# Substitutions in a minibinder against UPF0102 protein GX332_06485

A surface that mixes arginines, exposed backbone and nonpolar side chains asks a binder to bury hydrophobic groups without leaving charges or hydrogen-bonding groups unpaired. The target here, UPF0102 protein GX332_06485 from Alcaligenaceae, posed this problem for a 74-residue minibinder. All structures and binding outcomes were computed, and none was measured.

Target sequence: MSPETLATQAQKKQLNKKPSRPKNRPKSYRRSSTQQLGSHYETLAAQYLQQHGLDILLRNIRSRFGEIDLIARSHHSLIFIEVRYRKNQQYGGAIYSIHPTKQQRIKRVAEQLLPHLSAYFFGGVQPFCRFDVIAIDEDGLQWIPNAFY

Starting binder: MLRPMTVEEKKAAAKAMVLSVAAEANRRRLKGFYLSVEVLKDDGTSTGHTVIVDVDKNAYYYENDDGDFQEVRQ

Predicted complex (target, then binder):
């Protein structure tokens, strides 16, 4: 039996399961060649945020126009989270800042998803939105609410 | 928030959301559109539940709980 093709690739363990689907090869739709490193830190960030009361709705939102690492809900707030890992703080400058180009891509994806997120996760009532950063380095993890607008 | 969504509620909502986004992208003829989302378990790890859409192929893929991908076409 033909295996189900490799549509997700963040976790190679899924690739070992027997596929049962048709032959339409979604192909090596790789989200990014560096996804395994980011996956570890996204998991740490998600666990931290859950421990602090956020409901993590989605992870690894990827599209041609941009990416969002985590999406969470707190009360009536929809929170888009960027997870950053910095091995060398001295060369990072402002560790917690996000380059304006990256900010615009995150906002673009968020804006495109907002009506759909509202419908399916907020009962059709548009939430308040904010953008947070989780910064991780050798010294620990910091959560920066409202890191950009 | 009175209660967090269950993992099953998140899976259902994620599937519905992705299909809604894909339908909109298809109506607008967005070339090269691709959307992938994952749902997390309560412990913060991935359920492995991933929904992928590829508008150029007019095809939708949904990973079920067994880790198998199922194609959903319009």
């Amino acid at each position: 039996m033909s295996p189900e093709t490799l549509a997700t690739q963040a976790q190679k363990k899924q690739l070992n399961k027997k596929p049962s689907r048709p032959k339409n090869r979604p192909k090596s739709y790789r989200r990014s060649s560096t996804q395994q490193l980011g996956s570890h830190y996204e998991t740490l960030a998600a666990q931290y945020l859950q421990q602090h009361g956020l409901d993590i709705l989605l992870r690894n939102i990827r599209s041609r126009f941009g990416e969002i690492d985590l999406i969470a809900r707190s009360h009536h707030s929809l929170i888009f989270i960027e997870v950053r890992y910095r091995k060398n703080q001295q060369y990072g400058g402002a560790i917690y800042s996000i380059h304006p180009t990256k900010q615009q891509r995150i906002k673009r994806v968020a804006e495109q998803l907002l009506p759909h997120l509202s419908a399916y996760f907020f009962g059709g009532v548009q939430p308040f939105c904010r953008f947070d950063v989780i910064a991780i380095d050798e010294d620990g993890l910091q959560w920066i609410p409202n890191a950009f607008y | 928030m009175l209660r967090p969504m269950t993992v099953e509620e998140k899976k259902a909502a994620a599937k519905a959301m992705v299909l809604s986004v894909a339908a909109e992208a298809n109506r607008r003829r967005l070339k090269g559109f691709y959307l992938s989302v994952e749902v997390l378990k309560d412990d913060g790890t991935s359920t492995g539940h991933t929904v992928i859409v590829d508008v150029d192929k007019n095809a939708y893929y949904y990973e079920n709980d067994d880790g198998d991908f199922q194609e959903v076409r319009q």

Each variant was compared with the parent sequence, the best design at that point. Residues belong to the binder unless marked as the target's.

## The first strand and its adjoining loop

The first variant combined Asp43Tyr, Glu63Lys and Glu71Arg. Only Asp43 had a steady contact, a backbone hydrogen bond to target Gln47. Predicted binding was essentially unchanged. The binder shifted and Tyr43 lay against target Gln50, perhaps an even trade.

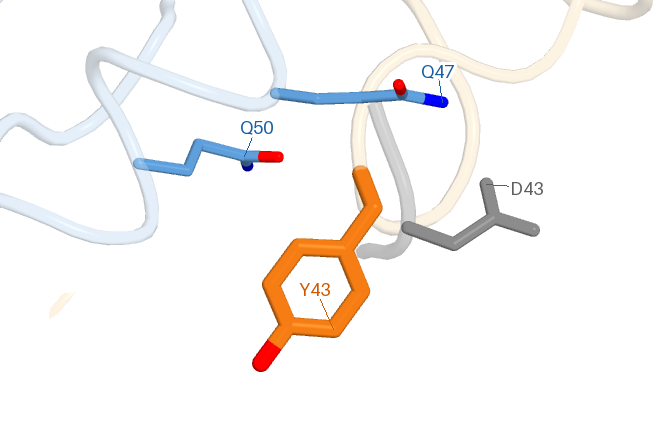
Asp43Tyr is shown with target Gln47 and Gln50 (old side chain gray, new orange, target blue). In every panel, a dashed line is a polar contact in that particular model; the description keeps to bonds found in a majority of the models.

Met5Leu, Ser36Tyr and Glu63Tyr followed. Met5 had touched target Asp55, Arg73 and Phe121, while Ser36 paired with the backbone of target Arg62. The set was predicted to be tolerated. Those contacts survived, and Tyr36 added packing against target Asn60 and Arg62, as did Tyr63 against target Pro26. Position 36 probably acted mainly through its backbone.

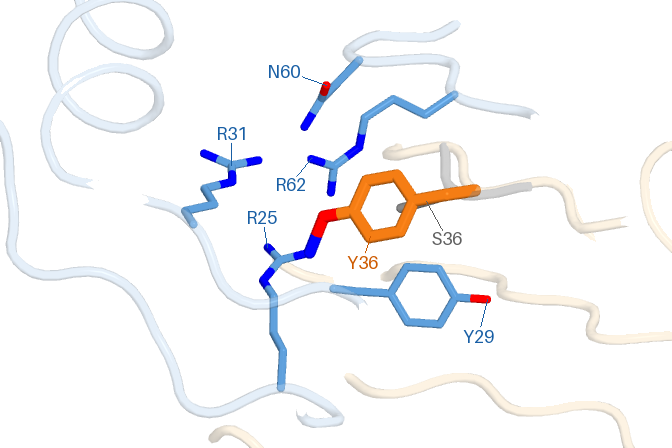
Ser36Tyr is shown with target Asn60 and Arg62.

## The helix and the outer strands

Ala13Val, Met17Ala and Asp66Leu were tried together. Ala13 had rested on target Tyr120 and Phe121, Met17 lay among target Leu58, His116, Leu117 and Tyr120, and Asp66 grazed target Lys17. The variant was predicted to bind far worse, with no reliable placement. Shortening Met17 may have uncovered a hydrophobic patch, although its effect was not isolated.

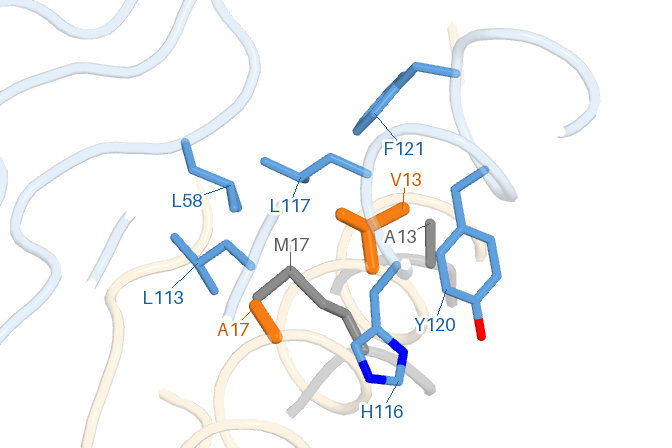
Met17Ala and Ala13Val are shown with target Leu58, Leu117, Tyr120 and Phe121.

In the fourth strand, Asp68Glu and Phe69Tyr replaced an aspartate that brushed target Lys18 to Ser20 and a phenylalanine without a steady partner. The modelled interface held level. In a shifted arrangement, Glu68 was free and Tyr69 only skimmed target Pro26, suggesting that both were peripheral.

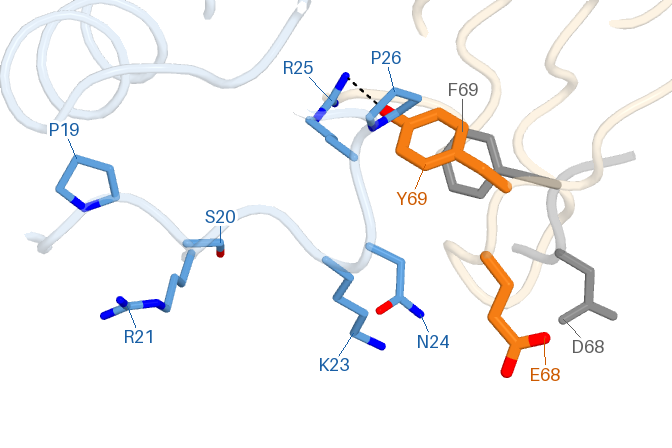
Phe69Tyr and Asp68Glu are shown with target Pro19, Ser20 and Pro26.

Glu63Gln and Phe69Lys altered two strand residues that lacked lasting contacts. Expected affinity stayed about the same. The binder moved, but neither new side chain engaged the target.

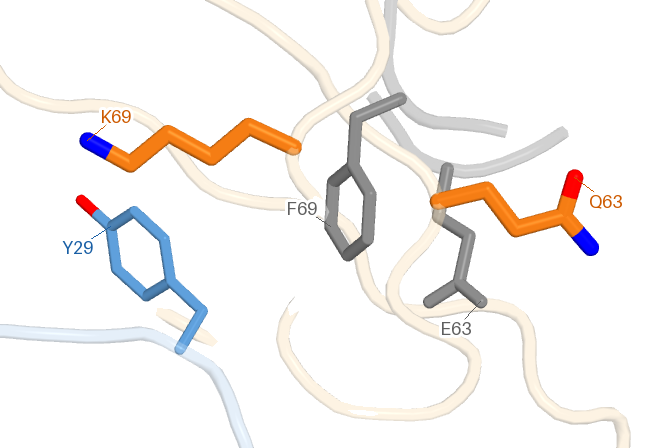
Phe69Lys and Glu63Gln are shown near target Tyr29, with the old binder superposed.

Met17Tyr changed the methionine on the hydrophobic patch, and Tyr61Ser removed a third-strand ring from target Asn24 and Pro26. Together they were predicted to destabilize the complex severely, leaving no trustworthy binding mode. A buried hydroxyl at position 17 or lost packing at 61 could have been responsible.

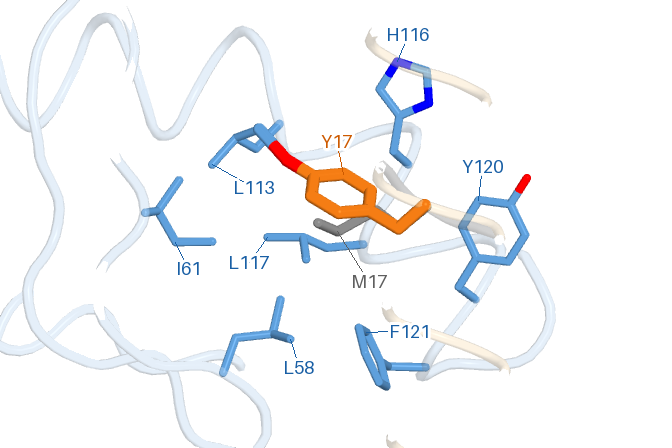
Met17Tyr is shown with target Leu58, Leu113, Leu117 and Tyr120.

The next variant carried Glu24Asp, Asp54Ala and Asp66Glu. Helical Glu24 had hydrogen-bonded to target His116, while Asp54 and Asp66 lightly touched target Tyr29 and Lys17, respectively. The modelled interface improved, and this became the parent sequence. Asp24 kept only packing on target His116, Ala54 grazed target Asn24, and Glu66 was free. The gain may have come from repositioning, which brought Met17 onto target Phe121 and Tyr34 onto target Pro26.

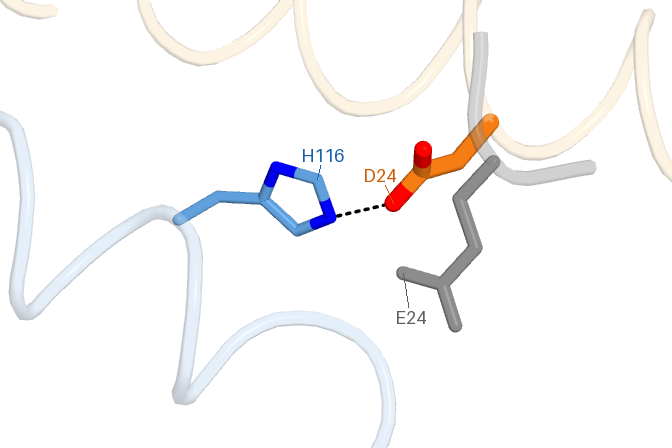
Glu24Asp is shown beside target His116, with the old binder superposed.

Val21Gly and Tyr61Phe changed a helical valine lying on target Leu113 and His116 and a tyrosine now on target Pro22. The pair was expected to reduce affinity sharply. Phe61 kept its contact as the binder shifted, but Gly21 scarcely reached target His116. Glycine, which removes packing and weakens helices, was the likelier cause.

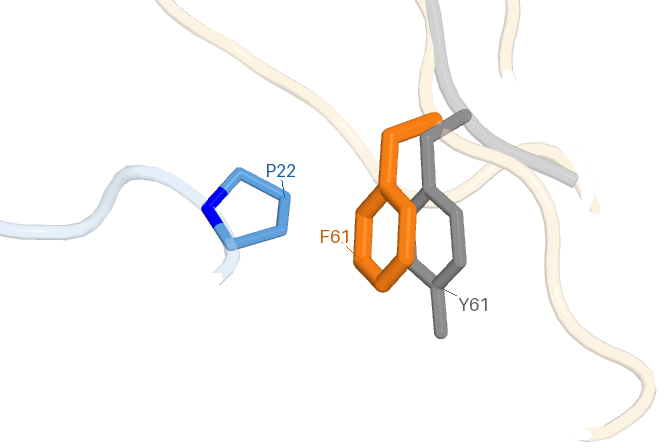
Tyr61Phe is shown beside target Pro22, with the old binder superposed.

Ala16Ile, Asp24Leu and Gly32Ile came next. Ala16 had touched target Tyr120, Asp24 target His116, and Gly32, faintly, target Asn24 and Arg64. The combination was predicted to be highly damaging, and no dependable complex emerged. Isoleucine may not have suited a loop shaped around glycine, but the helix substitutions could also have contributed.

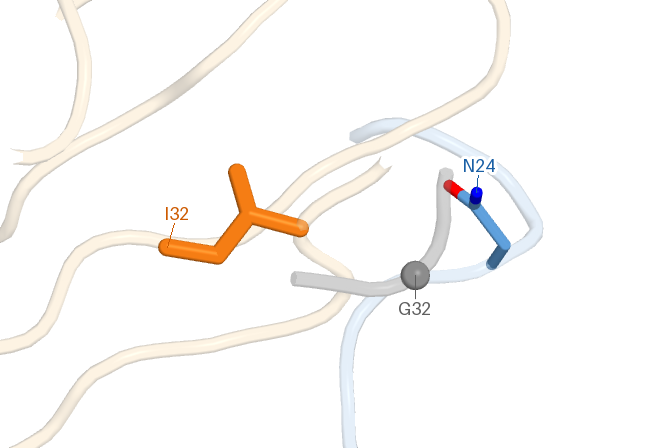
Gly32Ile is shown near target Asn24, overlaid on the parent complex.

Ser20Leu, Val53Trp and Glu71Met replaced a serine that hydrogen-bonded to target His116 and touched target Tyr120, a valine without steady target contact, and a glutamate against target Pro19. Predicted binding was much worse, and the binder's position became uncertain. Leucine cannot make the serine's hydrogen bond, and tryptophan might have disturbed the binder's own sheet.

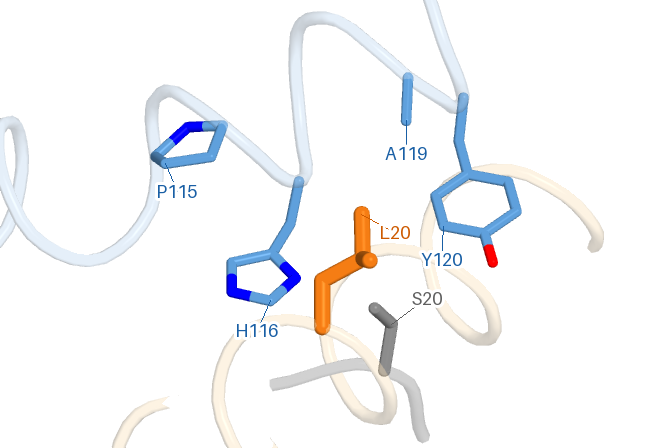
Ser20Leu is shown near target His116 and Tyr120, overlaid on the parent complex.

## The sheet and the target's arginine-rich loop

Ala16Leu, Leu35Arg and Glu63Leu formed one variant. Ala16 had met target Tyr120, Leu35 met target Leu113, and Glu63 now formed salt bridges with target Arg21 and Arg25. The modelled interface deteriorated greatly, leaving no credible arrangement. Forcing the charge of Arg35 against a nonpolar surface was a plausible cause.

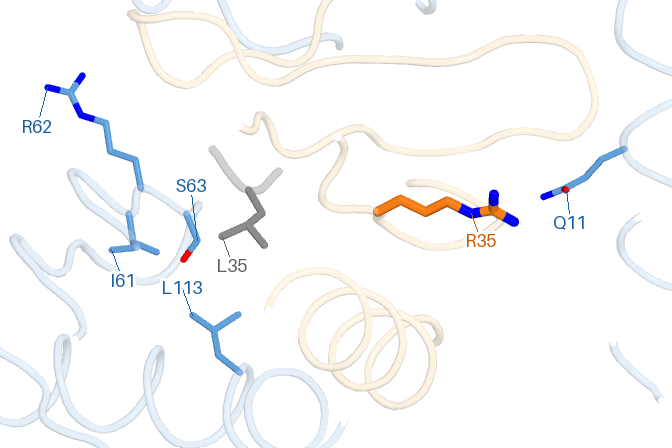
Leu35Arg is shown near target Ile61 and Leu113, overlaid on the parent complex.

Ala14Val, Ala16Tyr and Glu63Tyr revisited two of those positions, along with an alanine just reaching target Leu58 and Phe121. They were predicted to be tolerated. Val14 packed against target Leu58, Tyr16 against target Ala7, Gln11 and Tyr120, and Tyr63 against target Pro26. Position 16 could thus accept bulk, and the lost salt bridges were apparently dispensable or compensated.

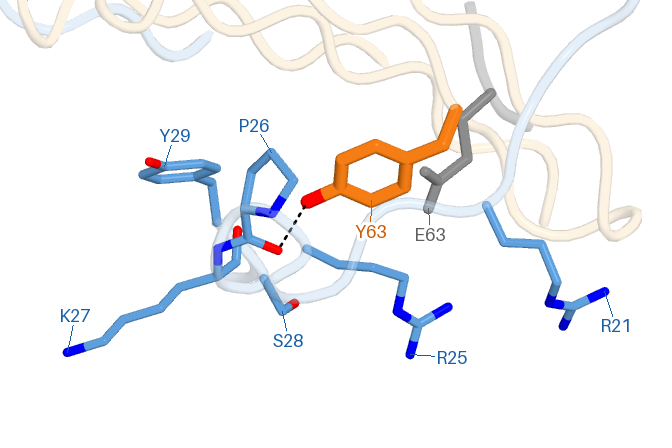
Glu63Tyr is shown with target Arg21, Arg25 and Pro26.

Tyr34Trp was paired with Asp65Ser, a loop position without steady contact. Tyr34 had lain against target Pro26 and Arg62 to Arg64, hydrogen-bonding to the backbone of target Ser63. The pair was expected to enhance affinity and was carried forward. Trp34 kept the packing partners without that bond. Its larger ring probably covered them better, although Ser65 was not tested separately.

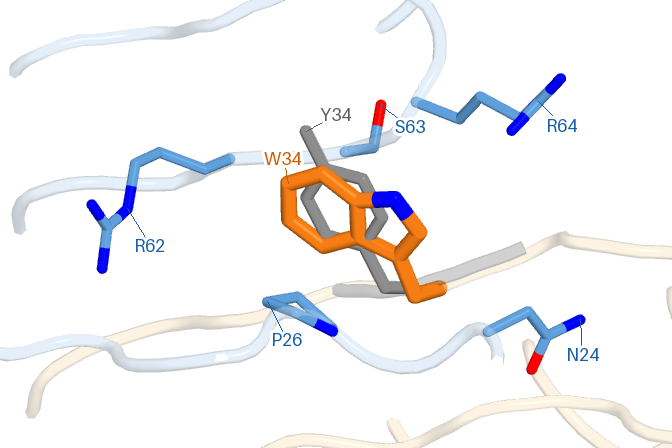
Tyr34Trp is shown with target Pro26, Arg62, Ser63 and Arg64.

## The hydrophobic patch and its polar rim

Met5Leu, Met17Phe and Glu63Ala changed the methionine by target Arg73 and Phe121, the methionine on the patch, and the salt-bridging glutamate. Little change in affinity was predicted. Leu5 preserved its contacts, Ala63 had none, and Phe17 additionally reached target Leu113, which Leu35 released. The patch seemed to accommodate a nonpolar ring.

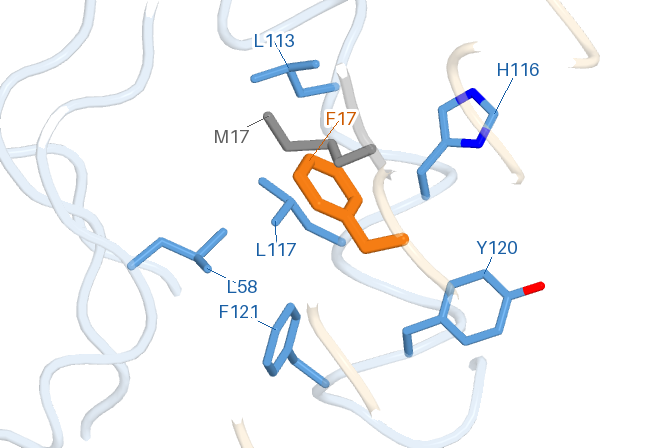
Met17Phe is shown with target Leu58, Leu113, Leu117 and Phe121.

Asp42Tyr and Glu63Gln altered a loop residue whose backbone bonded to target Gln50 and the partner of target Arg21 and Arg25. The modelled complex was about as stable as before. Tyr42 retained the backbone bond, whereas Gln63 disengaged, again suggesting that these salt bridges added little.

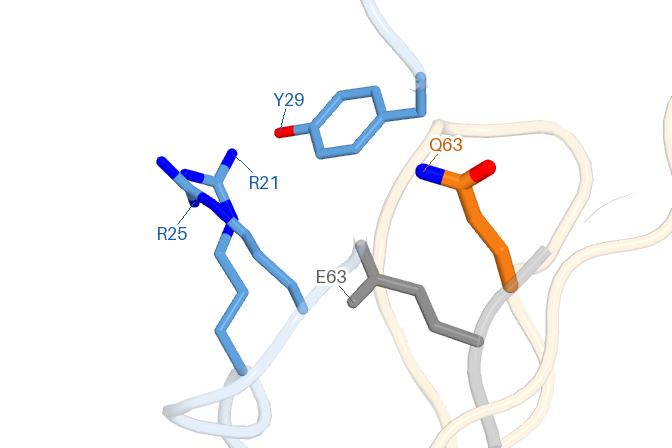
Glu63Gln is shown with target Arg21, Arg25 and Tyr29.

Lys10Val came with Leu40Phe. Lys10 had formed a salt bridge with target Asp55, bonded to the backbone of target Ile56 and touched target Leu57, while Leu40 lay on target Ile56 and Arg59. This variant was predicted to bind worse. Val10 retained only target Leu57, and Phe40 only target Arg59. Losing the lysine's polar contacts or the leucine's fit could explain the decline.

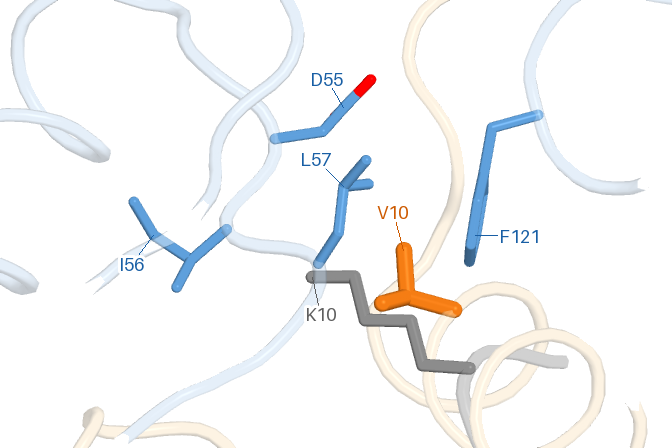
Lys10Val is shown with target Asp55, Ile56 and Leu57.

In the helix, Ala13Arg replaced the alanine on target Tyr120 and Phe121, and Asp24Glu restored the starting residue beside target His116. The pair was predicted to be advantageous and entered the parent sequence. Arg13 kept both aromatic contacts despite approaching the like charge of target Arg73, and Glu24 regained its hydrogen bond. That bond may have helped here, although an earlier improvement had accompanied its loss.

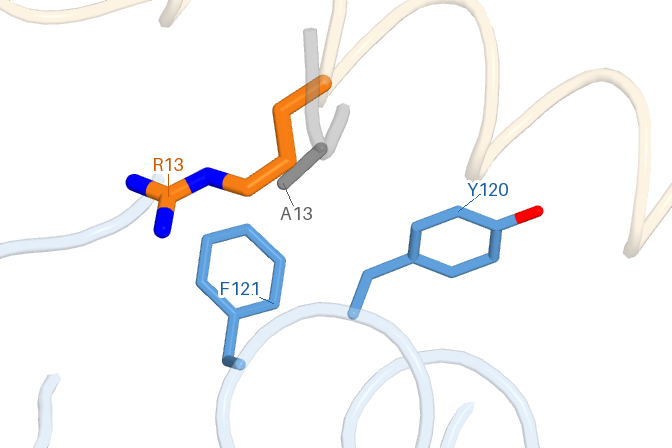
Ala13Arg is shown with target Tyr120 and Phe121.

Met17Phe was then combined with Glu66Asp. Met17 had contacted target His116, Leu117 and Tyr120, whereas Glu66 had no steady partner. The predicted effect was neutral. Asp66 stayed free and Phe17 added target Leu58, Leu113 and Phe121, but Thr50 and Ile52 left target Tyr29, possibly offsetting the extra packing.

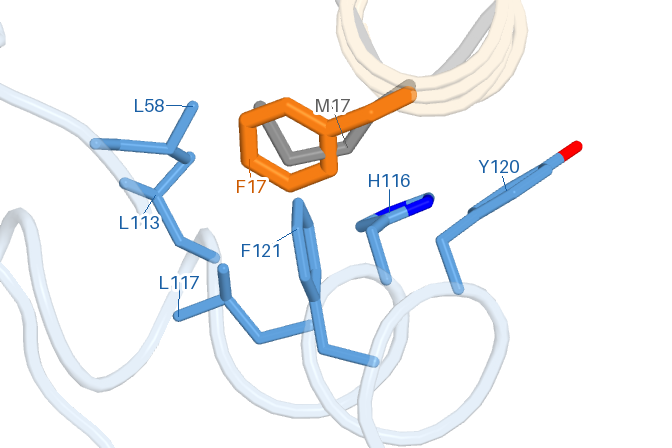
Met17Phe is shown with target Leu113, His116, Tyr120 and Phe121.

Arg13Ala and Ser36Arg changed the arginine on target Tyr120 and Phe121 and the serine paired with target Arg62. Expected affinity hardly moved. Both sets of contacts persisted, with Arg36 close to the like-charged target Arg31. Arginine therefore appeared not to be essential at position 13.

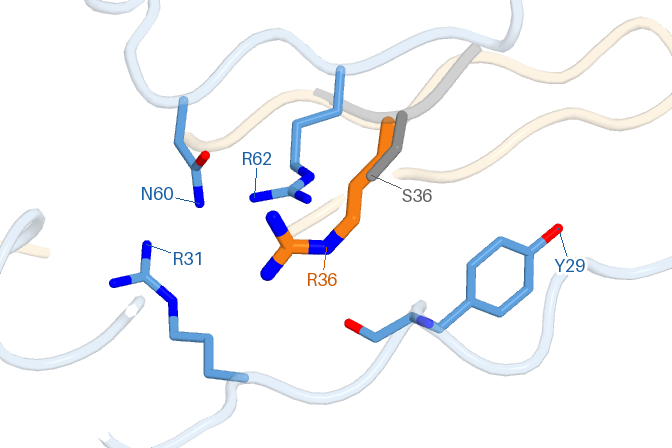
Ser36Arg is shown with target Arg31, Asn60 and Arg62.

## The complete interface

The best design was the variant that introduced Ala13Arg and Asp24Glu. It differed from the start by Ala13Arg, Tyr34Trp, Asp54Ala, Asp65Ser and Asp66Glu, and was predicted to bind far better, with a confidently modelled interface.

Final binder: MLRPMTVEEKKARAKAMVLSVAAEANRRRLKGFWLSVEVLKDDGTSTGHTVIVAVDKNAYYYENSEGDFQEVRQ

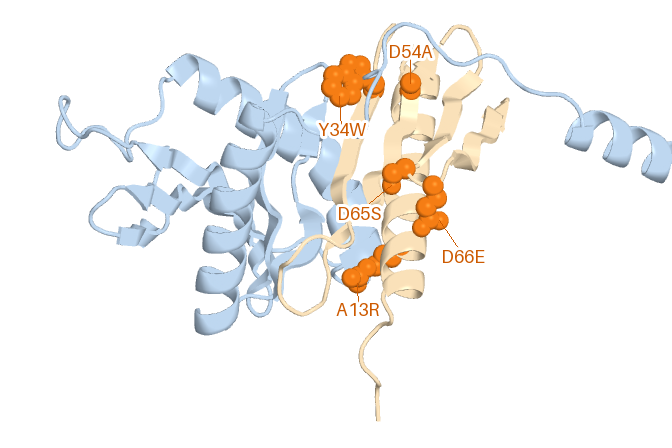
The final complex is shown with the target pale blue, the binder pale orange and side chains differing from the start as orange spheres.

The predictions favored a helix covering the target's patch around Leu113, His116, Leu117 and Tyr120. It carried methionine or phenylalanine at 17, valine at 21, and Ser20 and Glu24 as polar partners for the histidine. Alongside it, a strand paired with the backbone of target Arg59, Arg62 and Arg64 through positions 38, 36 and 34. The favored strand had a large aromatic at 34, aliphatic residues at 35, 37 and 40, and glutamate at 38 facing target Arg31 and Arg59, although 37 and 38 were never varied. Positions 36 and 63 accepted diverse side chains.

The predictions disfavored variants that truncated 17 or 21, placed tyrosine at 17 or charge at 35, put bulky aliphatic residues at 20 or 32, or replaced Lys10 and Leu40 together. Each of these cautions was inferred from substitutions made in combination.